The target is the fructose-1,6-bisphosphatase/inositol-1-monophosphatase of Methanocaldococcus jannaschii.

Target sequence: MKWDEIGKNIAKEIEKEILPYFGRKDKSYVVGTSPSGDETEIFDKISEDIALKYLKSLNVNIVSEELGVIDNSSEWTVVIDPIDGSFNFINGIPFFAFCFGVFKNNEPYYGLTYEFLTKSFYEAYKGKGAYLNGRKIKVKDFNPNNIVISYYPSKKIDLEKLRNKVKRVRIFGAFGLEMCYVAKGTLDAVFDVRPKVRAVDIASSYIICKEAGALITDENGDELKFDLNATDRLNIIVANSKEMLDIILDLL

Starting minibinder sequence: MEIIYNMTEEEFKALLKLYYKLDDKSDGSGIDASGLTSEEKELYFWLMQQIVVWLDEQYDKNQREEQ

Predicted starting complex, target first:
């Protein structure tokens, strides 16, 4: 099965249907509540329905933000977040992405994160490296004088230890996409220990980041482990290097 | 809401307390912040940005003082 072709076809069909409404808050309305308790906006539902149209014709389990877990007793599980950064989409902020993660027997297989406005396909097959529009990407080297991060502030984080440590902080509001920014060397790290991140937010970009050489851990610095569901909240640290990871762990 | 630059330590600490209070009330993923009203979400995002601005300013100030 050509997972890259399937994921890219879904991304382009979603793009065609929703992109004319970018920044049209006046056209958005709530149509329901997701399994995690978040409100479902009409464009989240439209995008999910497009993805399901493709996936229902396949013998796959489905994990999605809006429907939760659909168990079809398959060796294949597809984890989707149709619009990572849905708040940004509605409000005309250009940081939003389609996230498509494929797992075989619950092991990483293929990840695609599509950044709509830049037309950027971040992708990886396990063992094959990470790519941005066909160009191989990797995390950037650690430089303590040029640290750029995203993070979601929390009282668990010792802000005094962070003070004067990083050159720039940038919060883009789309965690799966921010993980790809680590994978391509734009950010040294992204982390959230509130906890509020879910498997649907990260599944595709987890695969991409691992193939780009990122370290991905929980709040204790242990290799991140997560179940493929739409409801569990995770503490997650994504870092370009051991040095960066150690800085973040010292804040906790 | 306008960004505030060059906050004092005391002003920033008060702002940070408000952020943590909204963060505790928030139950959504990312910046969706379910459980907050529309007004509270706007304030929550603005407070995140204030923390970003303050951290950037602290780094730049420290670099100038070390020259």
């Amino acid at each position: 099965m050509k997972w890259d072709e399937i994921g890219k076809n879904i991304a382009k069909e979603i793009e065609k249907e929703i992109l004319p409404y970018f920044g049209r808050k006046d056209k958005s309305y709530v149509v329901g509540t997701s399994p995690s308790g978040d409100e479902t906006e009409i464009f989240d539902k439209i995008s999910e329905d497009i993805a399901l149209k493709y996936l229902k014709s396949l013998n796959v389990n489905i994990v999605s933000e809006e429907l939760g877990v659909i168990d079809n007793s398959s060796e294949w599980t597809v984890v989707i977040d149709p619009i990572d950064g849905s708040f940004n989409f509605i409000n005309g902020i250009p940081f939003f992405a389609f996230c498509f993660g494929v797992f075989k027997n619950n092991e990483p297989y293929y990840g695609l994160t599509y950044e709509f406005l830049t037309k950027s396909f971040y992708e990886a097959y396990k063992g094959k490296g990470a790519y941005l529009n066909g160009r191989k990407i990797k995390v950037k080297d650690f430089n303590p004088n040029n640290i750029v991060i995203s993070y979601y502030p929390s009282k668990k984080i010792d802000l005094e230890k962070l003070r004067n440590k990083v050159k720039r902080v940038r919060i883009f509001g789309a965690f799966g996409l921010e993980m790809c920014y680590v994978a391509k060397g734009t950010l040294d790290a992204v982390f959230d220990v509130r906890p509020k991140v879910r498997a649907v937010d990260i599944a595709s970009s987890y695969i991409i980041c691992k193939e780009a050489g990122a370290l991905i851990t929980d709040e204790n610095g242990d290799e991140l482990k997560f179940d493929l569901n739409a409801t569990d909240r995770l503490n997650i640290i994504v870092a370009n290097s051991k040095e960066m990871l150690d800085i973040i762990l010292d804040l906790l | 809401m306008e960004i505030i630059y060059n906050m004092t330590e005391e002003e920033f600490k008060a702002l940070l307390k408000l952020y943590y209070k909204l963060d505790d009330k928030s139950d959504g993923s990312g910046i969706d912040a379910s459980g907050l009203t529309s007004e509270e979400k706007e304030l929550y995002f603005w407070l995140m940005q204030q923390i970003v601005v303050w951290l950037d300013e602290q780094y730049d100030k420290n670099q100038r003082e070390e020259q």

All structures here are computer models, and every effect on binding is predicted from them rather than measured.

## Mutant 1

Y20F+M48H+L55D ranks far worse than the starting design, which remains the parent sequence. In the parent, binder Y20 rests against target S154 and K155, binder M48 against target P153 and I171, and binder L55 among target Y151, L159, L162 and V169. Putting histidine and a charged aspartate against largely nonpolar surfaces may be costly, but the mutant cannot be placed reliably on the target, so its contacts are unknown.

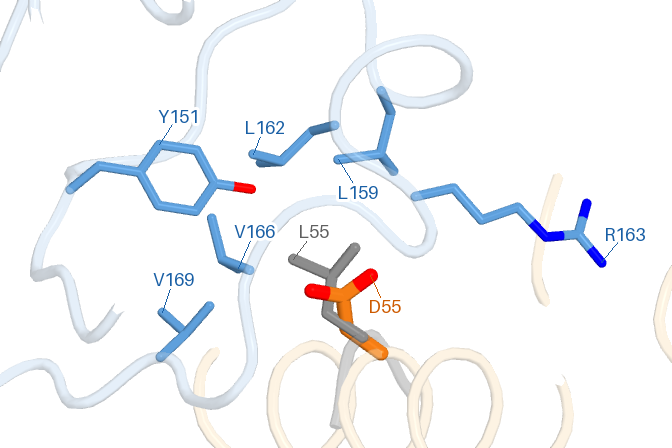
L55D is overlaid on the parent's pose near target Y151, L159, L162 and V169, with the old side chain gray, the new one orange and target residues blue. In every panel, a dashed line is a polar contact in that particular model; a bond that most other predictions lack is treated as absent in the text.

## Mutant 2

With Y19A+D23N, predicted affinity decreases sharply. Binder Y19 lies against target P153 and hydrogen-bonds to its backbone, whereas alanine makes no lasting contact. Binder D23 forms salt bridges with target R194 and K196; neutral asparagine hydrogen-bonds to R194 and the P153 backbone but cannot pair charges. The missing ring, the missing charge or both could be responsible.

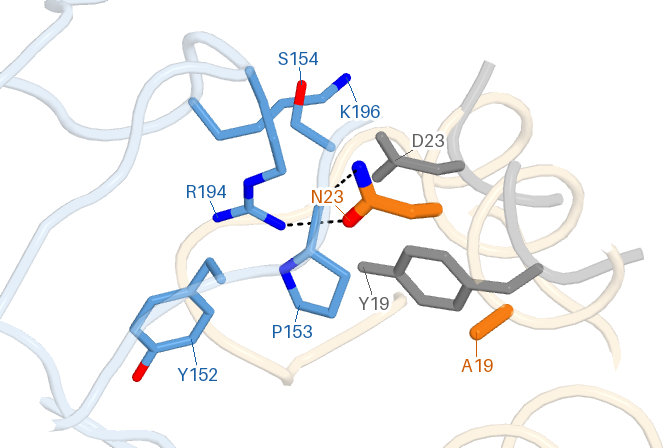
D23N and Y19A are shown with target P153, R194 and K196.

## Mutant 3

V52Q+Q58F+Y59W is inferior by the score. Binder Q52 exchanges valine's packing against target I171 for a hydrogen bond to its backbone. Binder F58 still touches target R163 but cannot keep glutamine's hydrogen bond, and binder W59 reaches target N145 while leaving N164. The bulkier side chains may seat the second helix less well, since binder L55 and N62 also lose contacts.

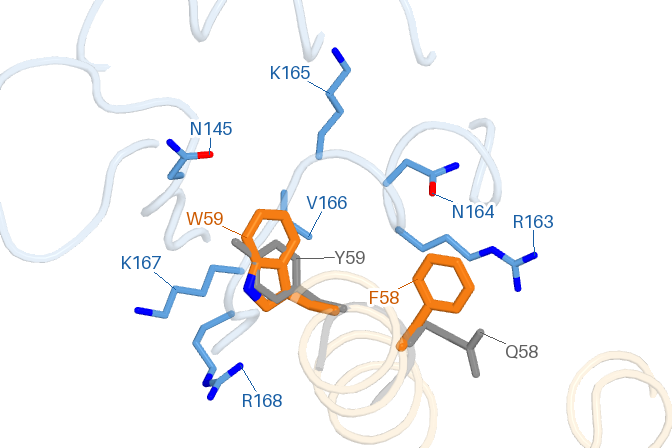
Y59W and Q58F appear beside target N145 and the stretch from R163 to R168.

## Mutant 4

The predicted effect of I31F+D56N is positive, and this mutant becomes the parent sequence. In the binder's loop, I31 touches target F87, Y152 and G173. Phenylalanine gives up Y152, adds target I171 and F172, and makes a main-chain hydrogen bond with G173. Binder N56 loses aspartate's salt bridge to target R170 but keeps its contacts with R168 and the V169 backbone. Fuller coverage of a nonpolar patch is a plausible source of the gain, although neither mutation is tested alone.

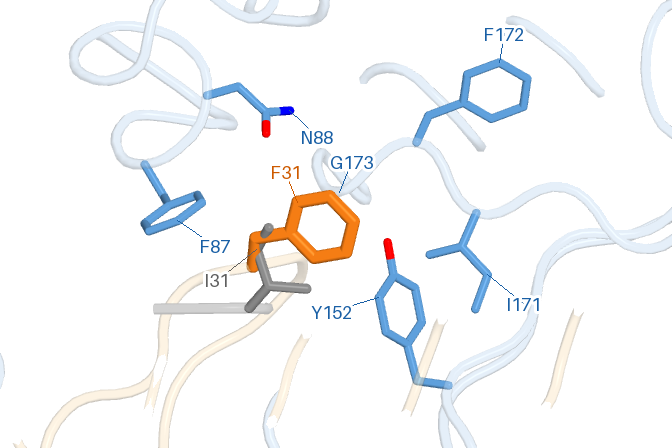
I31F is shown among target F87, Y152, I171, F172 and G173.

## Mutant 5

Y20S+S34Y+N56T has a strongly negative predicted effect. Serine removes the ring that lies against target S154 and K155, tyrosine replaces a small hydrogen-bonding partner of target D38, and threonine may not reach the target V169 backbone as asparagine does. These remain conjectures, because the modelling yields no dependable arrangement of the complex.

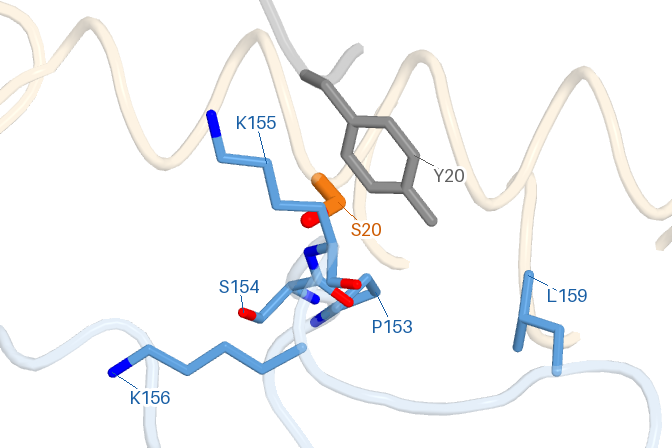
Y20S is superimposed on the parent's pose beside target S154 and K155.

## Mutant 6

F45Y+W54Y+L55D ranks about level with the parent sequence, which is retained. Binder Y45 adds target I93 to the existing contact with F87, and binder Y54 leans on target R163 as tryptophan does. Binder D55 loses leucine's packing against target L159 and L162 but gains a hydrogen bond to Y151 and a salt bridge to R163. In this combination, polar partners beside the hydrophobic patch may compensate for the charge, or the other mutations may mask a cost.

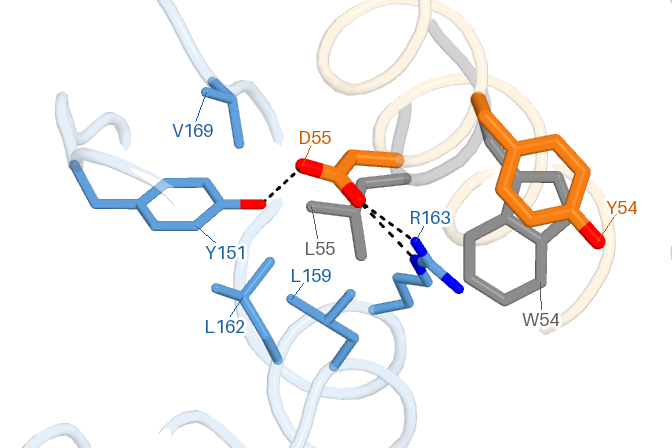
L55D and W54Y are drawn with target Y151, L159, R163 and V169.

## Mutant 7

Predicted affinity decreases greatly with E9A+Y19F+D23E. Binder A9 cannot form the salt bridge to target R163, and binder F19 covers target P153 but lacks the hydroxyl that bonds to its backbone. Binder E23 keeps the negative charge, yet contacts target S154 and K155 instead of R194 and K196. Even conservative substitutions can thus remove specific polar contacts, and side-chain length probably matters at position 23.

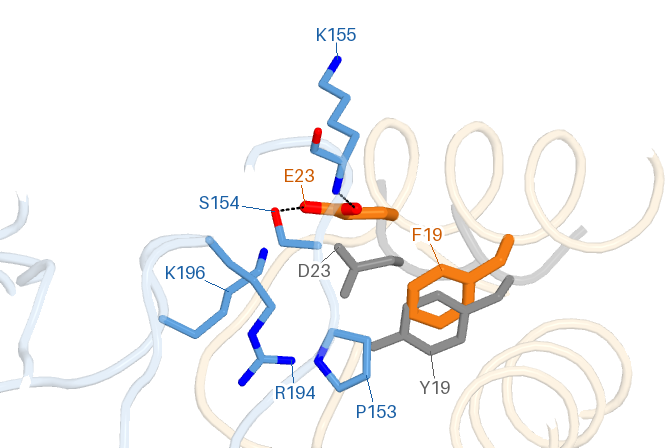
D23E and Y19F are shown near target P153, S154, K155, R194 and K196.

## Mutant 8

By the score, F31H+Q58L+D60Q is far inferior to the parent sequence. The smaller, more polar binder H31 retains target F87 and G173 but loses I171 and F172. Binder L58 gives up a hydrogen bond to target R163, and binder Q60 only grazes target R168, where aspartate makes a salt bridge. Packing and polar contacts erode together, so the cost cannot be assigned to one mutation.

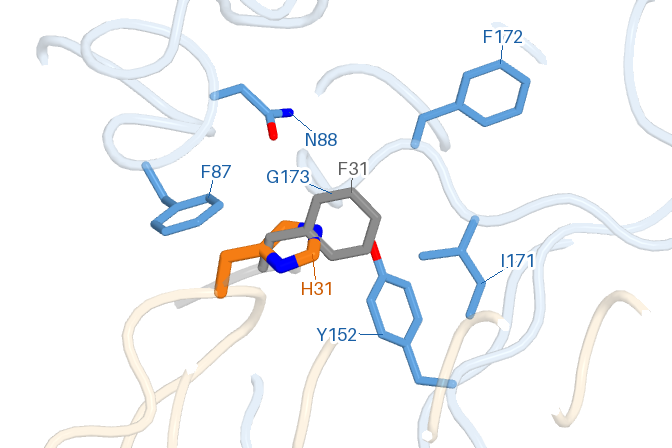
F31H appears with target F87, I171, F172 and G173.

## Mutant 9

D27F+L55D ranks far worse. In the parent, binder D27 pairs with target R233, which phenylalanine cannot do by charge, and binder L55 covers the hydrophobic patch around target L159. No trustworthy model of the complex emerges. Set beside mutant 6, the result suggests that D27 matters, that tolerance of D55 depends on the accompanying mutations, or both.

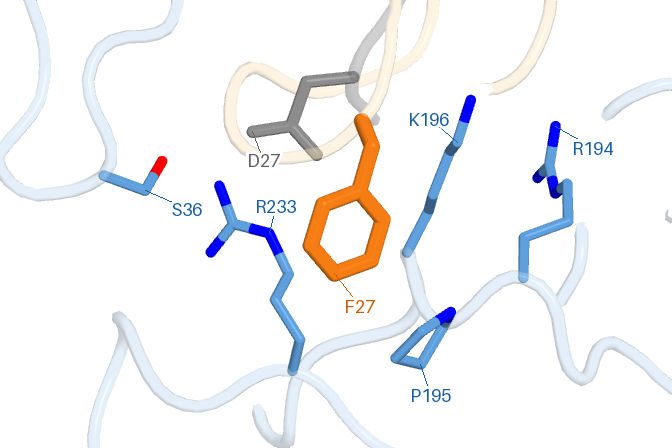
D27F is overlaid on the parent's pose near target K196 and R233.

## Mutant 10

For G28S+N62K, the predicted effect is negative. The backbone of binder G28 hydrogen-bonds to target R194, whereas serine only brushes target K196 and R233, and binder S29 and F31 also lose main-chain bonds. Binder K62 touches target N164 just as asparagine does. Serine may disfavor a loop shape open to glycine, though an added positive charge near a basic target segment could also contribute.

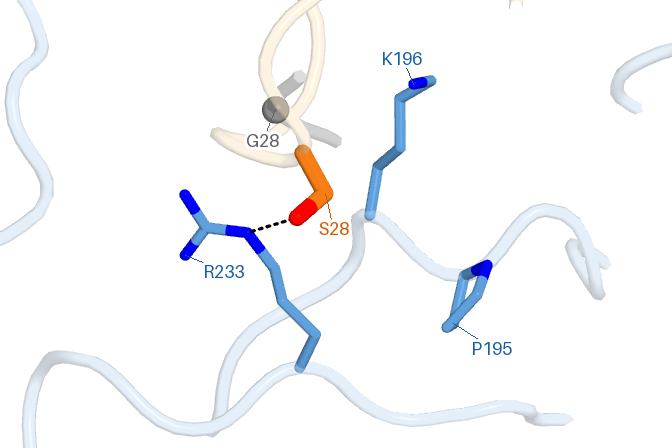
G28S is shown near target K196 and R233, with the parent binder laid onto the new pose.

## Mutant 11

G30M+V52I+Y59E brings a large decrease in predicted affinity. Where glycine makes only glancing contact, binder M30 packs against target Y152, F175 and V197, while binder I52 keeps valine's partners. Binder E59 loses the tyrosine's contacts with target N164 and V166, and the salt bridges of binder E9 and D27 disappear. Any benefit from the new packing appears outweighed by losses elsewhere.

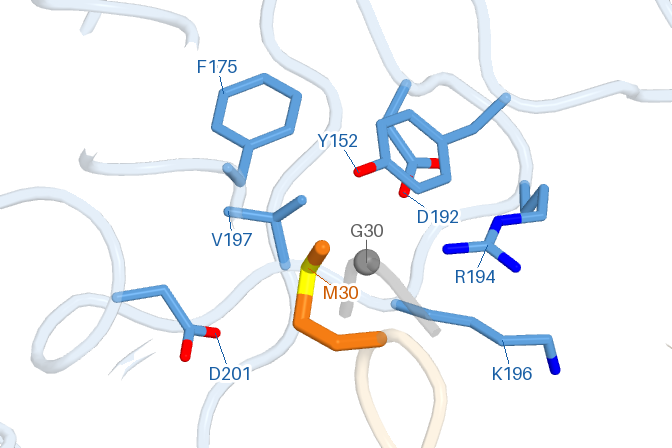
G30M is drawn among target Y152, F175, K196 and V197.

## Mutant 12

G28S+F31S+N62R ranks much worse than the parent sequence. Binder S28 has no persistent partner, and binder S31 hydrogen-bonds to target D38 instead of covering the patch around target F87. Binder R62 bonds to the backbone of target R163 but brings like charges together. With salt bridges from binder D23 and D27 also lost, the loop seems poorly seated without its glycine and aromatic ring.

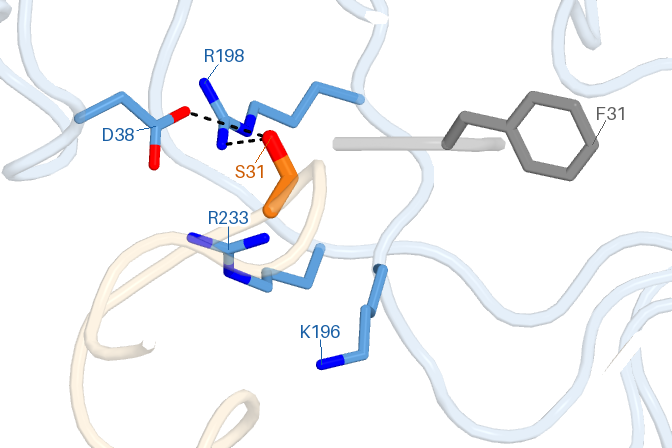
F31S is shown with target D38, K196, R198 and R233, with the parent binder laid onto the new pose.

## Mutant 13

F45Y+Q58E leaves predicted affinity essentially unchanged and is not carried forward. Binder Y45 meets target F87 as phenylalanine does, and binder E58 turns a hydrogen bond with target R163 into a salt bridge. The charge pair may add little because glutamine already engages that arginine, and a carboxylate is harder to strip of water.

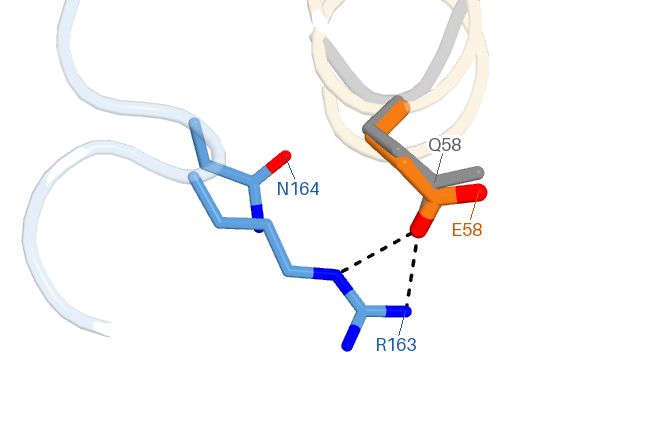
Q58E appears beside target R163 and N164.

## Mutant 14

Y20F+F45Y+V52A is superior by the score and becomes the parent sequence. Binder F20 keeps the contacts with target S154 and K155, suggesting that the ring suffices, and binder A52 still touches target V169 and I171. Binder Y45 adds target I93, while binder S34 and K41 gain polar contacts with target E39. Binder G28, S29 and F31 lose main-chain bonds, which therefore seem dispensable. Since F45Y also occurs in neutral mutants 6 and 13, the gain may depend on Y20F, V52A or the combination; the contacts do not settle which.

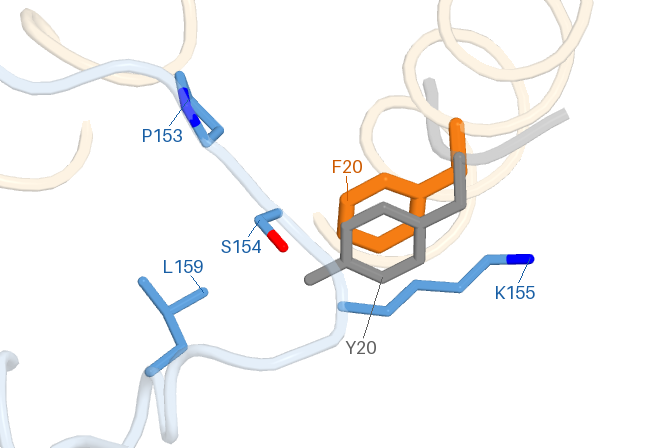
Y20F is shown against target P153, S154, K155 and L159.

## Mutant 15

The predicted effect of Y59K+D60E is strongly negative, so the parent sequence stands. Binder E60 preserves the salt bridge to target R168. Binder K59 hydrogen-bonds to the backbone of target V166 and K167 but loses tyrosine's contact with N164, and binder E9 parts from target R163. Replacing a broad ring with a flexible cation on this basic surface is a likely cause, though the longer acid may contribute.

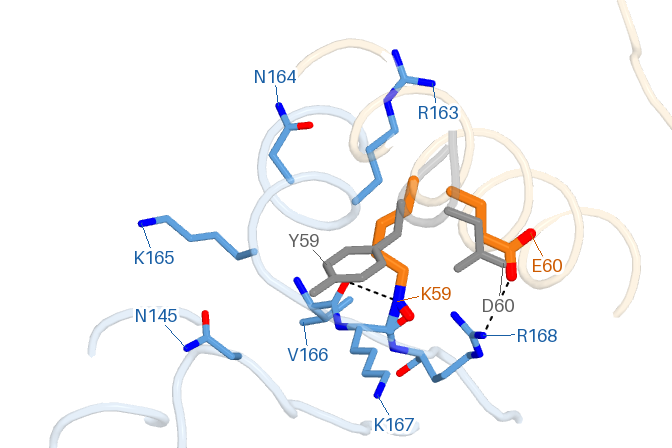
Y59K and D60E are drawn with target N164, V166, K167 and R168.

## The final design

The best design overall is mutant 14, which carries Y20F+I31F+F45Y+V52A+D56N relative to the start. It ranks far better than the starting design, and its interface is modelled with confidence.

Final sequence: MEIIYNMTEEEFKALLKLYFKLDDKSDGSGFDASGLTSEEKELYYWLMQQIAVWLNEQYDKNQREEQ

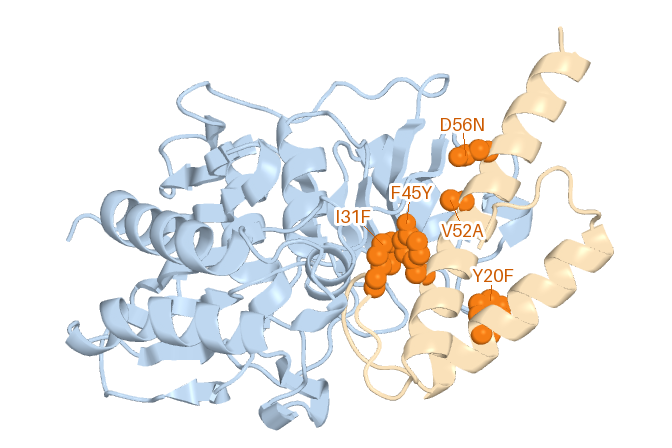
The final complex has the target in pale blue and the binder in pale orange, with side chains that differ from the start as orange spheres.

The predictions favor a binder that covers the target's nonpolar patches and places acids beside its basic residues, although every preference is inferred from combined mutations. On the binder's first helix, they favor Y19 against target P153, an aromatic ring at position 20 against target S154 and K155, and the short acid D23 beside target R194 and K196. In the binder's loop, they favor D27 near target R233, glycines at 28 and 30, and F31 against target F87, I171 and F172.

On the binder's second helix, the preferred pattern is a small nonpolar residue at 52, leucine at 55 against target Y151, L159 and V169, a polar partner for target R163 at 58, tyrosine at 59 and aspartate at 60 beside target R168. Position 45 accepts phenylalanine or tyrosine, and position 56 needs no charge to bond with the target backbone. The predictions disfavor combinations that remove the rings at binder positions 19, 20, 31 or 59, alter the charge or length of D23, or replace those loop glycines. Aspartate at 55 is a risk, tolerated only in the mutant where it is seen to find polar partners.